# Fitting a nanobody to the helices of ribosomal protein bS20

How does a binder grip a surface that is both strongly basic and partly greasy? That was the problem posed by bS20, a protein of the bacterial small ribosomal subunit. Its helical site mixed flexible lysines with hydrophobic side chains, so a binder had to bury nonpolar surface without stranding charges away from water.

Target sequence: MANHKSALKRNRQNHKKNERNKGYRTLVKTLSKKVRTEAEAGNKEQAQKELKTAQKAIAKVGGKGILHARAASRKISSLTRLVNRTP

Starting nanobody (VHH, 124 residues): EVQLLESGGGEVQPGGSLRLSCAASGFTSPIFAMSWYRQAPGKQREWVSTIAELGDADYAESVKGRFTISRDNAKNTLYLQMSSLRAEDTAVYYCATYTVDDVDEDDVEINLYWGQGTLVTVKP

Folding the sequences together gives this model.
């Protein structure tokens, strides 16, 4: 059996997933799309601004266990690379 | 003050249609996602549909093909067009919104707001 602290943390994360996961996943998709849209339109400064907010939000959603931590890091890296390539 | 006001609920016969609305007011930042949830008596609240600010929509399998979510970003209003209604669609339908507020350079707050609900009853 997991120790008391580990069991409590795992249980709290499961409640959040059951109640909110779809909305949080859509939030992440929306923030990601806003970054991509600005970058693809050539609006580098706006894309950089959107990236900063998206980065923090995606990391926070990953910390809630709604996205696996590796998936959150990969999404942040992907968006960062896209924005850096914008002329 | 943030407020979400649902409307459009009522009684319908099986196979009937209803259109729900949710007027969002008091928001000072973009609403990145808006959702419909529903809760039947004695059951847990379940996700129905979500629409992103940019228009992408997703649906629970139980409502695909029968429900259509849409939003008017100029009015901050969310809609749910329901058709081919069944007894199992009877529930209180809730509007939910997701916003992101920057707290500081290193952090954000992700806020989830709920409406009061509107009752949909599909008669036997």
């Amino acid at each position: 059996m997991a120790n008391h602290k580990s069991a409590l943390k795992r249980n709290r994360q499961n409640h959040k997933k059951n109640e909110r996961n779809k909305g949080y996943r859509t939030l992440v998709k929306t923030l990601s799309k806003k970054v991509r849209t600005e970058a693809e339109a050539g609006n580098k400064e706006q894309a950089q601004k959107e990236l900063k907010t998206a980065q923090k939000a995606i990391a926070k959603v990953g910390g809630k266990g709604i996205l696996h931590a590796r998936a959150a890091s990969r999404k942040i890296s992907s968006l960062t690379r896209l924005v850096n390539r914008t002329p | 003050e943030v407020q979400l006001l649902e409307s459009g609920g009522g009684e319908v016969q099986p196979g009937g249609s209803l259109r729900l609305s949710c007027a969002a007011s008091g928001f000072t930042s973009p609403i990145f996602a808006m959702s419909w949830y529903r809760q039947a008596p004695g059951k847990q609240r379940e996700w129905v549909s979500t629409i992103a600010e940019l228009g992408d929509a997703d649906y629970a399998e139980s409502v695909k093909g029968r429900f259509t979510i849409s939003r008017d970003n100029a009015k901050n209003t969310l809609y749910l067009q329901m058709s081919s209604l069944r007894a199992e669609d009877t529930a209180v339908y809730y509007c939910a919104t997701y916003t992101v507020d920057d707290v500081d350079e290193d952090d954000v707050e992700i806020n989830l707001y709920w409406g009061q609900g509107t009752l949909v009853t599909v008669k036997p």

All structures and binding effects here came from computation rather than experiment. Each variant added one mutation to the baseline, the best design up to that point. Numbering is sequential along each chain and follows no antibody scheme.

## Leu112 to Glu

Leu112, in the binder's CDR3, had no stable contact with the target. Replacing it with Glu was predicted to boost binding, and this variant became the baseline. Glu112 lay against target Tyr24 and hydrogen-bonded to it, which probably made an idle position useful.

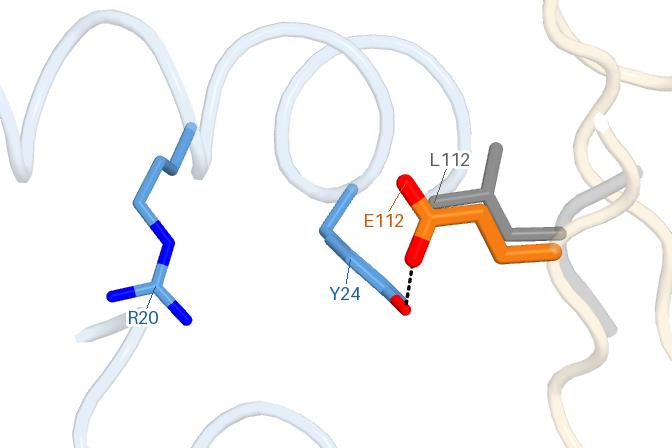
Leu112 to Glu near target Arg20 and Tyr24, with the old side chain gray, the new one orange and target residues blue. Here and below, any dashes link polar atoms that lie close in one sampled model; the text counts only contacts that most of the models share.

## Glu112 to Tyr

That glutamate, with its hold on target Tyr24, was next exchanged for Tyr. Predicted binding was sharply reduced, so Glu stayed. The variant had no reliable bound pose, perhaps because a rigid ring could not fit where a flexible acid did.

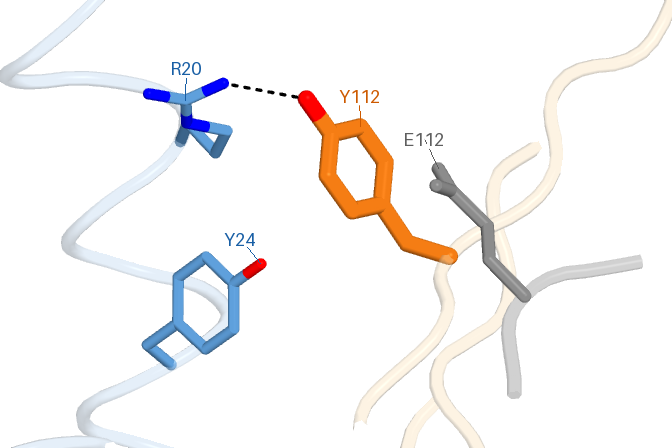
Glu112 to Tyr, shown with target Arg20 and Tyr24.

## Ala52 to Asn

Ala52 in CDR2 only grazed target Thr26 and Thr30. The Asn variant was far inferior by the score and was dropped. No convincing complex emerged, suggesting that alanine's light contact did not mean there was spare room.

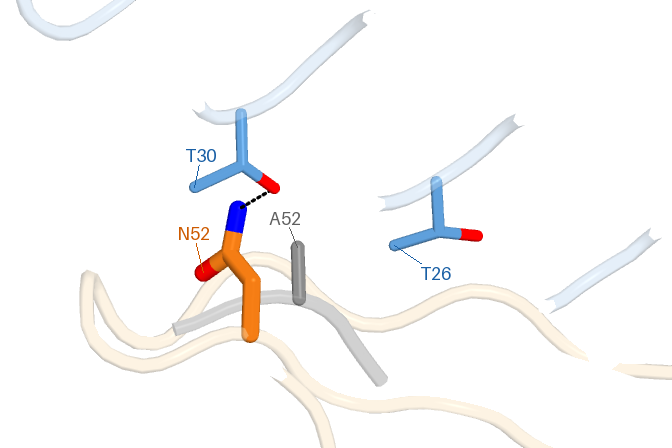
Ala52 to Asn beside target Thr26 and Thr30.

## Ile110 to Tyr

In CDR3, Ile110 rested against target Tyr24, Ala57 and Lys60. Tyr here was predicted to weaken binding greatly, leaving the baseline as it was. The binder could not be placed with confidence; the ring was probably too large for the space among these residues.

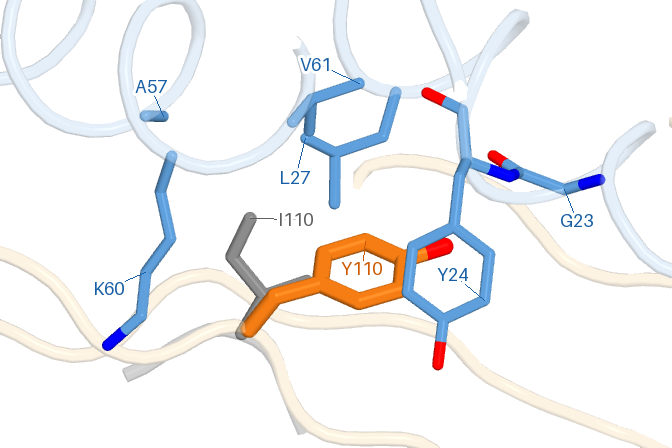
Ile110 to Tyr, laid onto the earlier design's pose, among target Tyr24, Leu27, Ala57, Lys60 and Val61.

## Asp56 to Ile

Asp56 in CDR2 formed a salt bridge with target Lys33. Mutation to Ile was predicted to diminish binding severely and was not kept. Ile56 found no lasting partner, although binder Tyr37 gained contact with target Arg20. Trading a charge pair for an unused hydrophobic group was the likely cost.

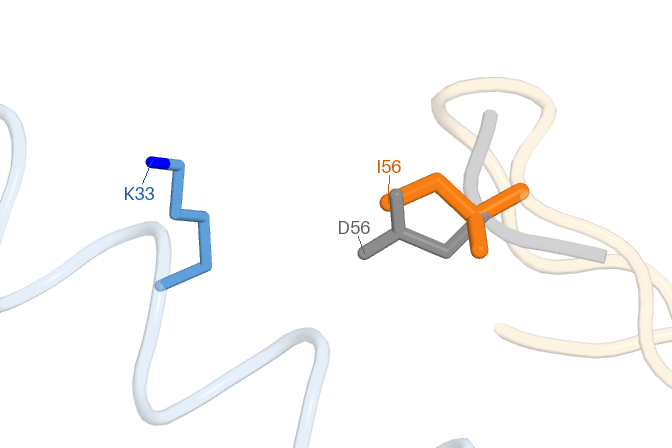
Asp56 to Ile next to target Lys33.

## Asp102 to Glu

Asp102 in CDR3 hydrogen-bonded to target Thr53 and formed a salt bridge with Lys56. With Glu, predicted binding was improved, and the mutation joined the baseline. Both interactions survived, while a backbone hydrogen bond to target Lys56 passed from binder Asp104 to Glu105. The extra methylene may have let the loop settle more comfortably.

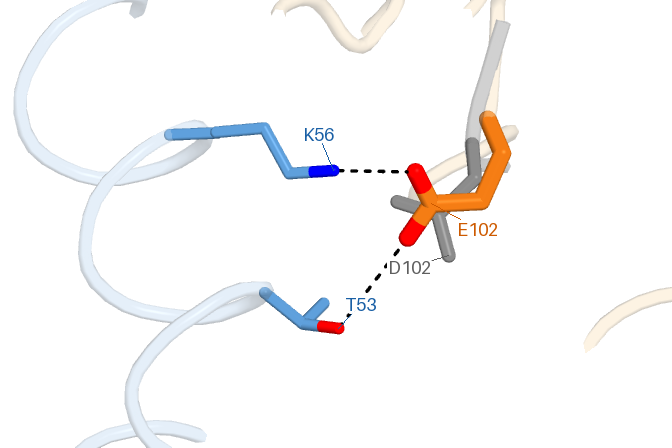
Asp102 to Glu with target Thr53 and Lys56.

## Ala52 to His

Binder Ala52, still just brushing target Thr26 and Thr30, was changed to His. Predicted binding was greatly reduced, and Ala remained. As with Asn, no dependable pose was found, consistent with crowding against the helix.

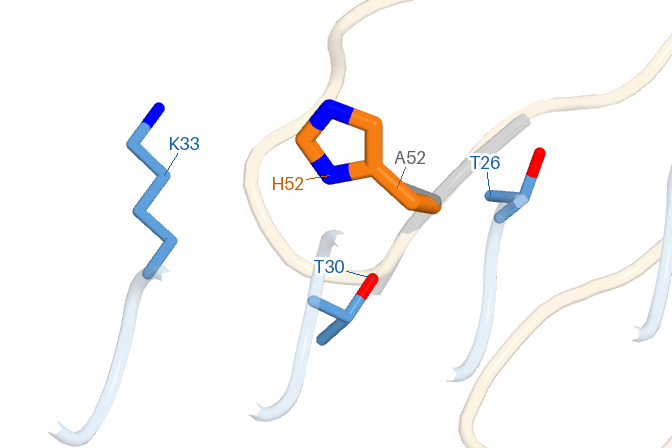
Ala52 to His, overlaid on the earlier design's pose, near target Thr26, Thr30 and Lys33.

## Val108 to Asn

Val108 in CDR3 sat against target Lys56 and Ala57 and made a backbone hydrogen bond to Lys60. Substituting Asn gave a variant far inferior by the score, which was set aside. Its binding geometry was uncertain. An amide plausibly suited the alanine methyl and lysine's hydrocarbon stem less well than valine did.

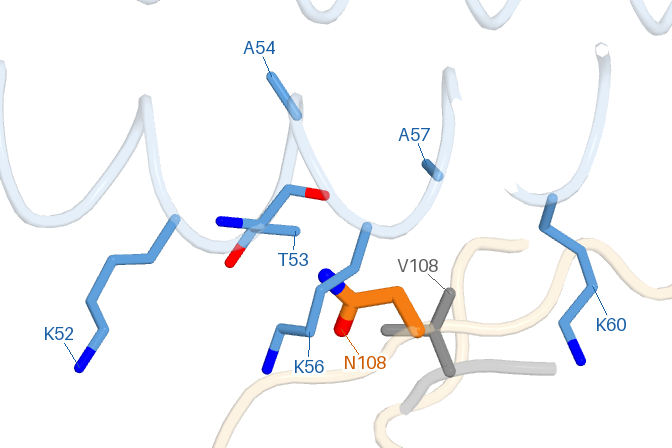
Val108 to Asn, placed on the earlier design's pose, with target residues including Lys56, Ala57 and Lys60.

## Ile110 to Val

Binder Ile110 by now touched target Tyr24, Ala57, Lys60 and Val61. Trimming it to Val was predicted to strengthen binding, and this was carried forward.

Val110 contacted target Leu27 in place of Lys60 and kept the other partners, while binder Tyr98 also reached Leu27. In exchange, binder Glu102 lost its salt bridge to Lys56, Val108 its contact with Ala57, and Glu112 its hydrogen bond to Tyr24. Closer hydrophobic seating may have outweighed these losses, which would also fit the result with bulky Tyr.

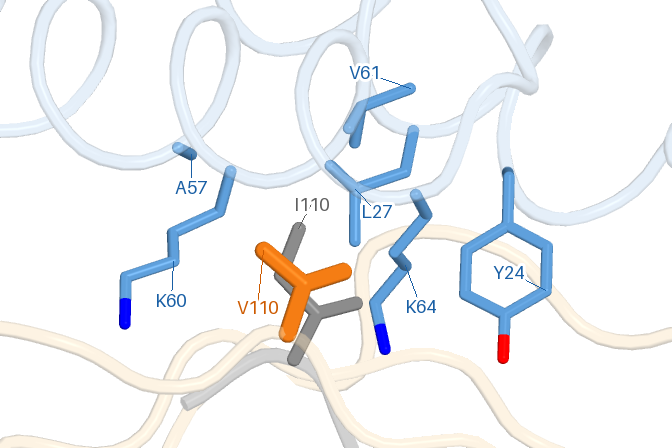
Ile110 to Val among target Tyr24, Leu27, Ala57, Lys60, Val61 and Lys64.

## Phe32 to Ile

Phe32 in CDR1 covered target Leu27, Thr30, Leu31 and Lys34, with a backbone hydrogen bond to Thr30. Ile left predicted binding essentially unchanged, so the baseline kept Phe. Ile32 lacked the Lys34 contact and the hydrogen bond but retained the other packing, and binder Leu54 picked up target Thr30. An aliphatic group apparently sufficed on this patch.

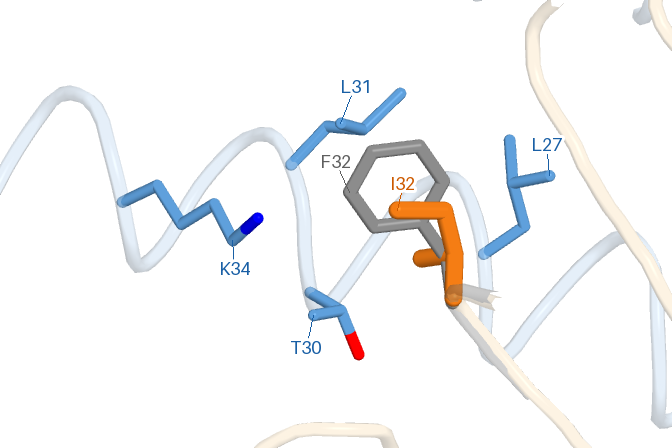
Phe32 to Ile facing target Leu27, Thr30, Leu31 and Lys34.

## Leu54 to Asp

Leu54 in CDR2 leaned on target Lys33. The Asp variant was about level by the score and was not adopted. Asp54 formed a salt bridge with the same lysine, suggesting that pairing with its charged tip was worth about as much as packing against it.

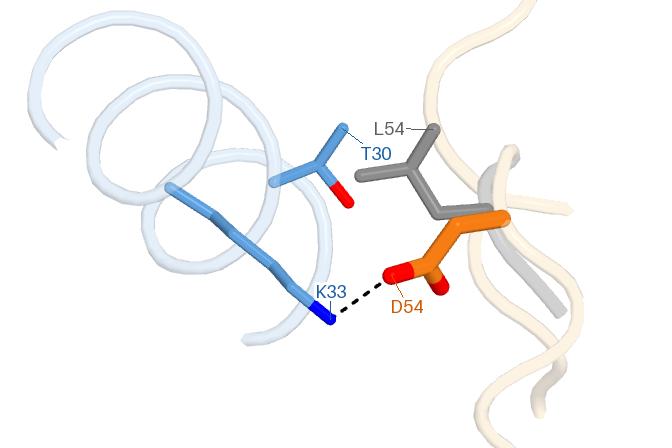
Leu54 to Asp alongside target Thr30 and Lys33.

## Ala33 to Leu

Ala33 in CDR1 nestled against target Gly23 and Thr26. Enlarging it to Leu was predicted to diminish binding drastically, and Ala was retained. No trustworthy pose resulted. Glycine allows a very close approach to a helix, and leucine probably prevented it.

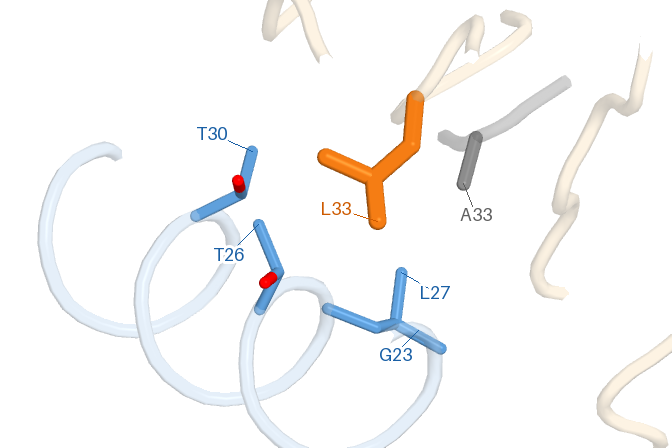
Ala33 to Leu with target Gly23, Thr26, Leu27 and Thr30.

## Tyr98 to Phe

Tyr98 in CDR3 lay across target Gly23, Tyr24 and Leu27. Removing its hydroxyl to give Phe reduced predicted binding, so Tyr stayed. Both Phe98 and binder Val110 lost touch with target Leu27, although Val110 reached Lys64 and binder Glu112 gained a backbone hydrogen bond to Tyr24. The hydroxyl may have helped orient the ring for packing around Leu27.

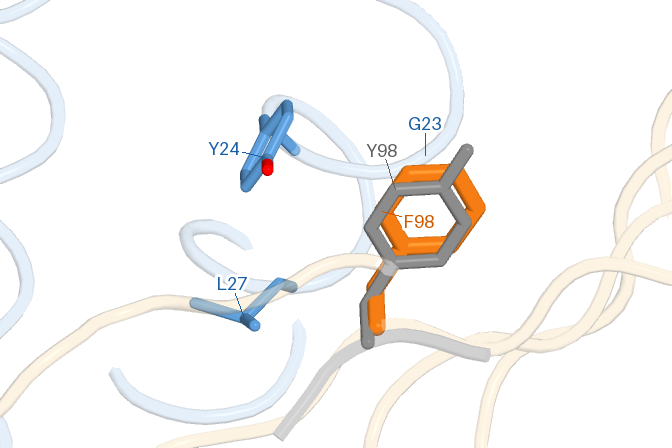
Tyr98 to Phe beside target Gly23, Tyr24 and Leu27.

## Ala52 to His on the Val110 baseline

His again replaced binder Ala52, which still skimmed target Thr26 and Thr30. The mutation was predicted to weaken binding severely and was discarded. Once more there was no reliable pose, so the change in CDR3 had apparently opened no room here.

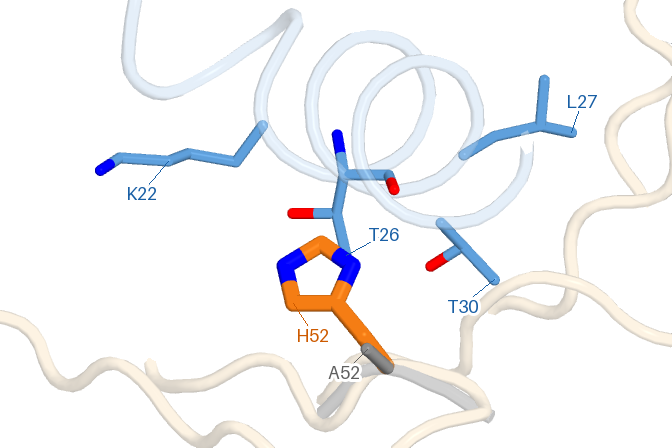
Ala52 to His, superimposed on the earlier design's pose, near target Lys22, Thr26, Leu27 and Thr30.

## Ala52 to Asp

The same alanine, in marginal contact with target Thr26 and Thr30, was then mutated to Asp. This variant was far inferior by the score, and the baseline stood. Asp52 did form a salt bridge with target Lys33, but that presumably could not repay the cost of fitting a larger, polar group into a tight spot.

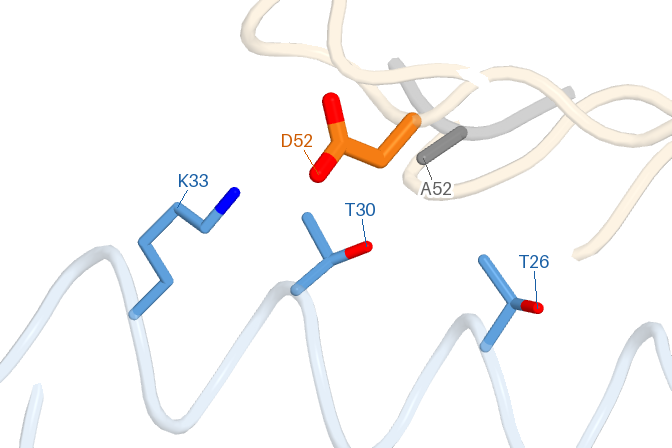
Ala52 to Asp with target Thr26, Thr30 and Lys33.

## Thr50 to Gln

Thr50 in CDR2 touched target Thr26. With Gln, predicted binding was greatly reduced, so Thr was kept. Gln50 contacted target Lys22 and Thr26 and hydrogen-bonded to the latter, and binder Glu102 regained its salt bridge to Lys56. Binder Tyr37, however, lost a hydrogen bond to the backbone of target Arg20. These contacts alone did not explain so large a drop.

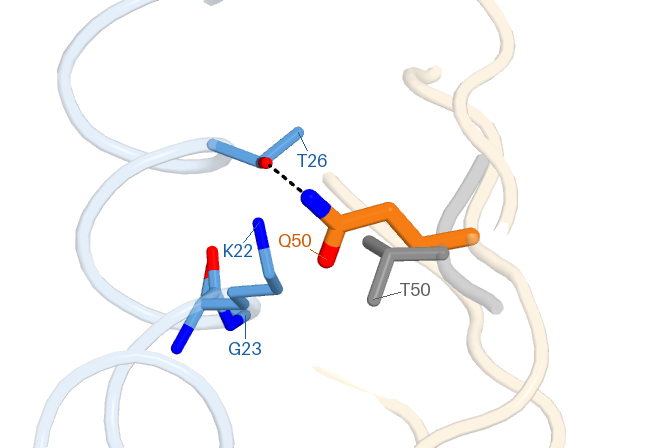
Thr50 to Gln near target Lys22, Gly23 and Thr26.

## Glu109 to Ala

Glu109 in CDR3 had no persistent partner on the target. Predicted binding was about unchanged with Ala, and the baseline retained Glu. Ala109 made no regular contact either, so this side chain probably contributed little to the interface.

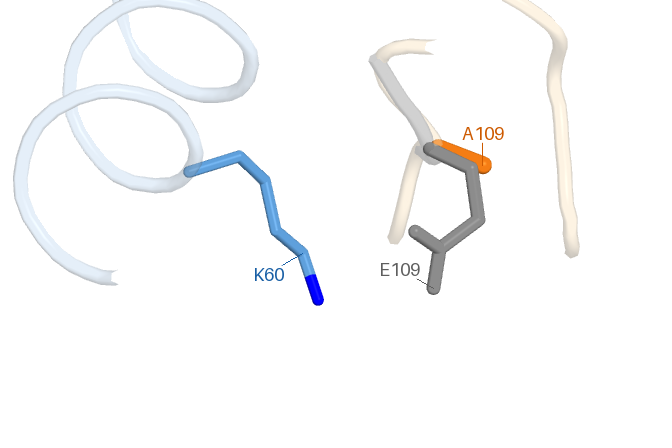
Glu109 to Ala, shown with target Lys60.

## The best design and what the predictions favored

The best design combined Leu112 to Glu, Asp102 to Glu and Ile110 to Val. It was far superior to the start by the score, and its interface was predicted with confidence.

Final sequence: EVQLLESGGGEVQPGGSLRLSCAASGFTSPIFAMSWYRQAPGKQREWVSTIAELGDADYAESVKGRFTISRDNAKNTLYLQMSSLRAEDTAVYYCATYTVDEVDEDDVEVNEYWGQGTLVTVKP

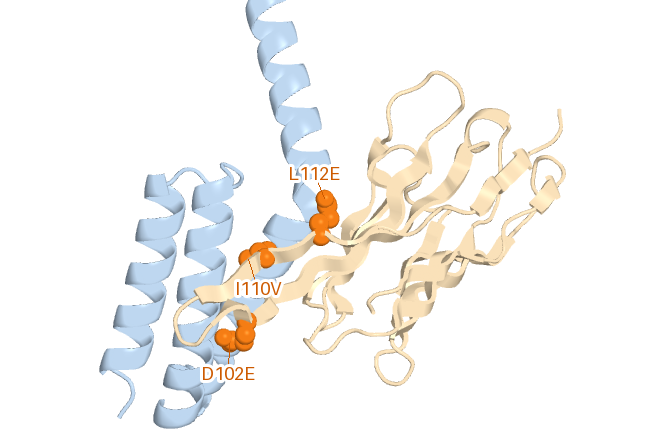
The whole final complex, with the target pale blue, the binder pale orange and side chains that differ from the start as orange spheres.

The predictions favored a closely fitted hydrophobic center. Binder Tyr98, Val100, Val108 and Val110 covered the surface around target Tyr24, Leu27, Lys56, Ala57 and Val61. Tyr was preferred to Phe at binder position 98, Val to Asn at 108, and compact Val to Ile or Tyr at 110. Position 32 accepted either Phe or Ile.

Around that center, the models favored acids facing lysines. Binder Glu53, Asp56, Asp58 and Asp107 paired with target Lys34, Lys33, Lys22 and Lys60, respectively, though only Asp56 was tested. Glu was also preferred at binder positions 102 and 112, even though Glu102 ended without a steady contact and Glu112 only rested against target Tyr24. Framework Tyr37 and Trp47, also untested, held the target helix around Glu19, Arg20 and Lys22.

Above all, the predictions favored leaving binder Ala33, Thr50 and Ala52 small where they faced target Thr26. Every enlargement tried there was predicted to weaken binding greatly, even when it added a hydrogen bond or a salt bridge.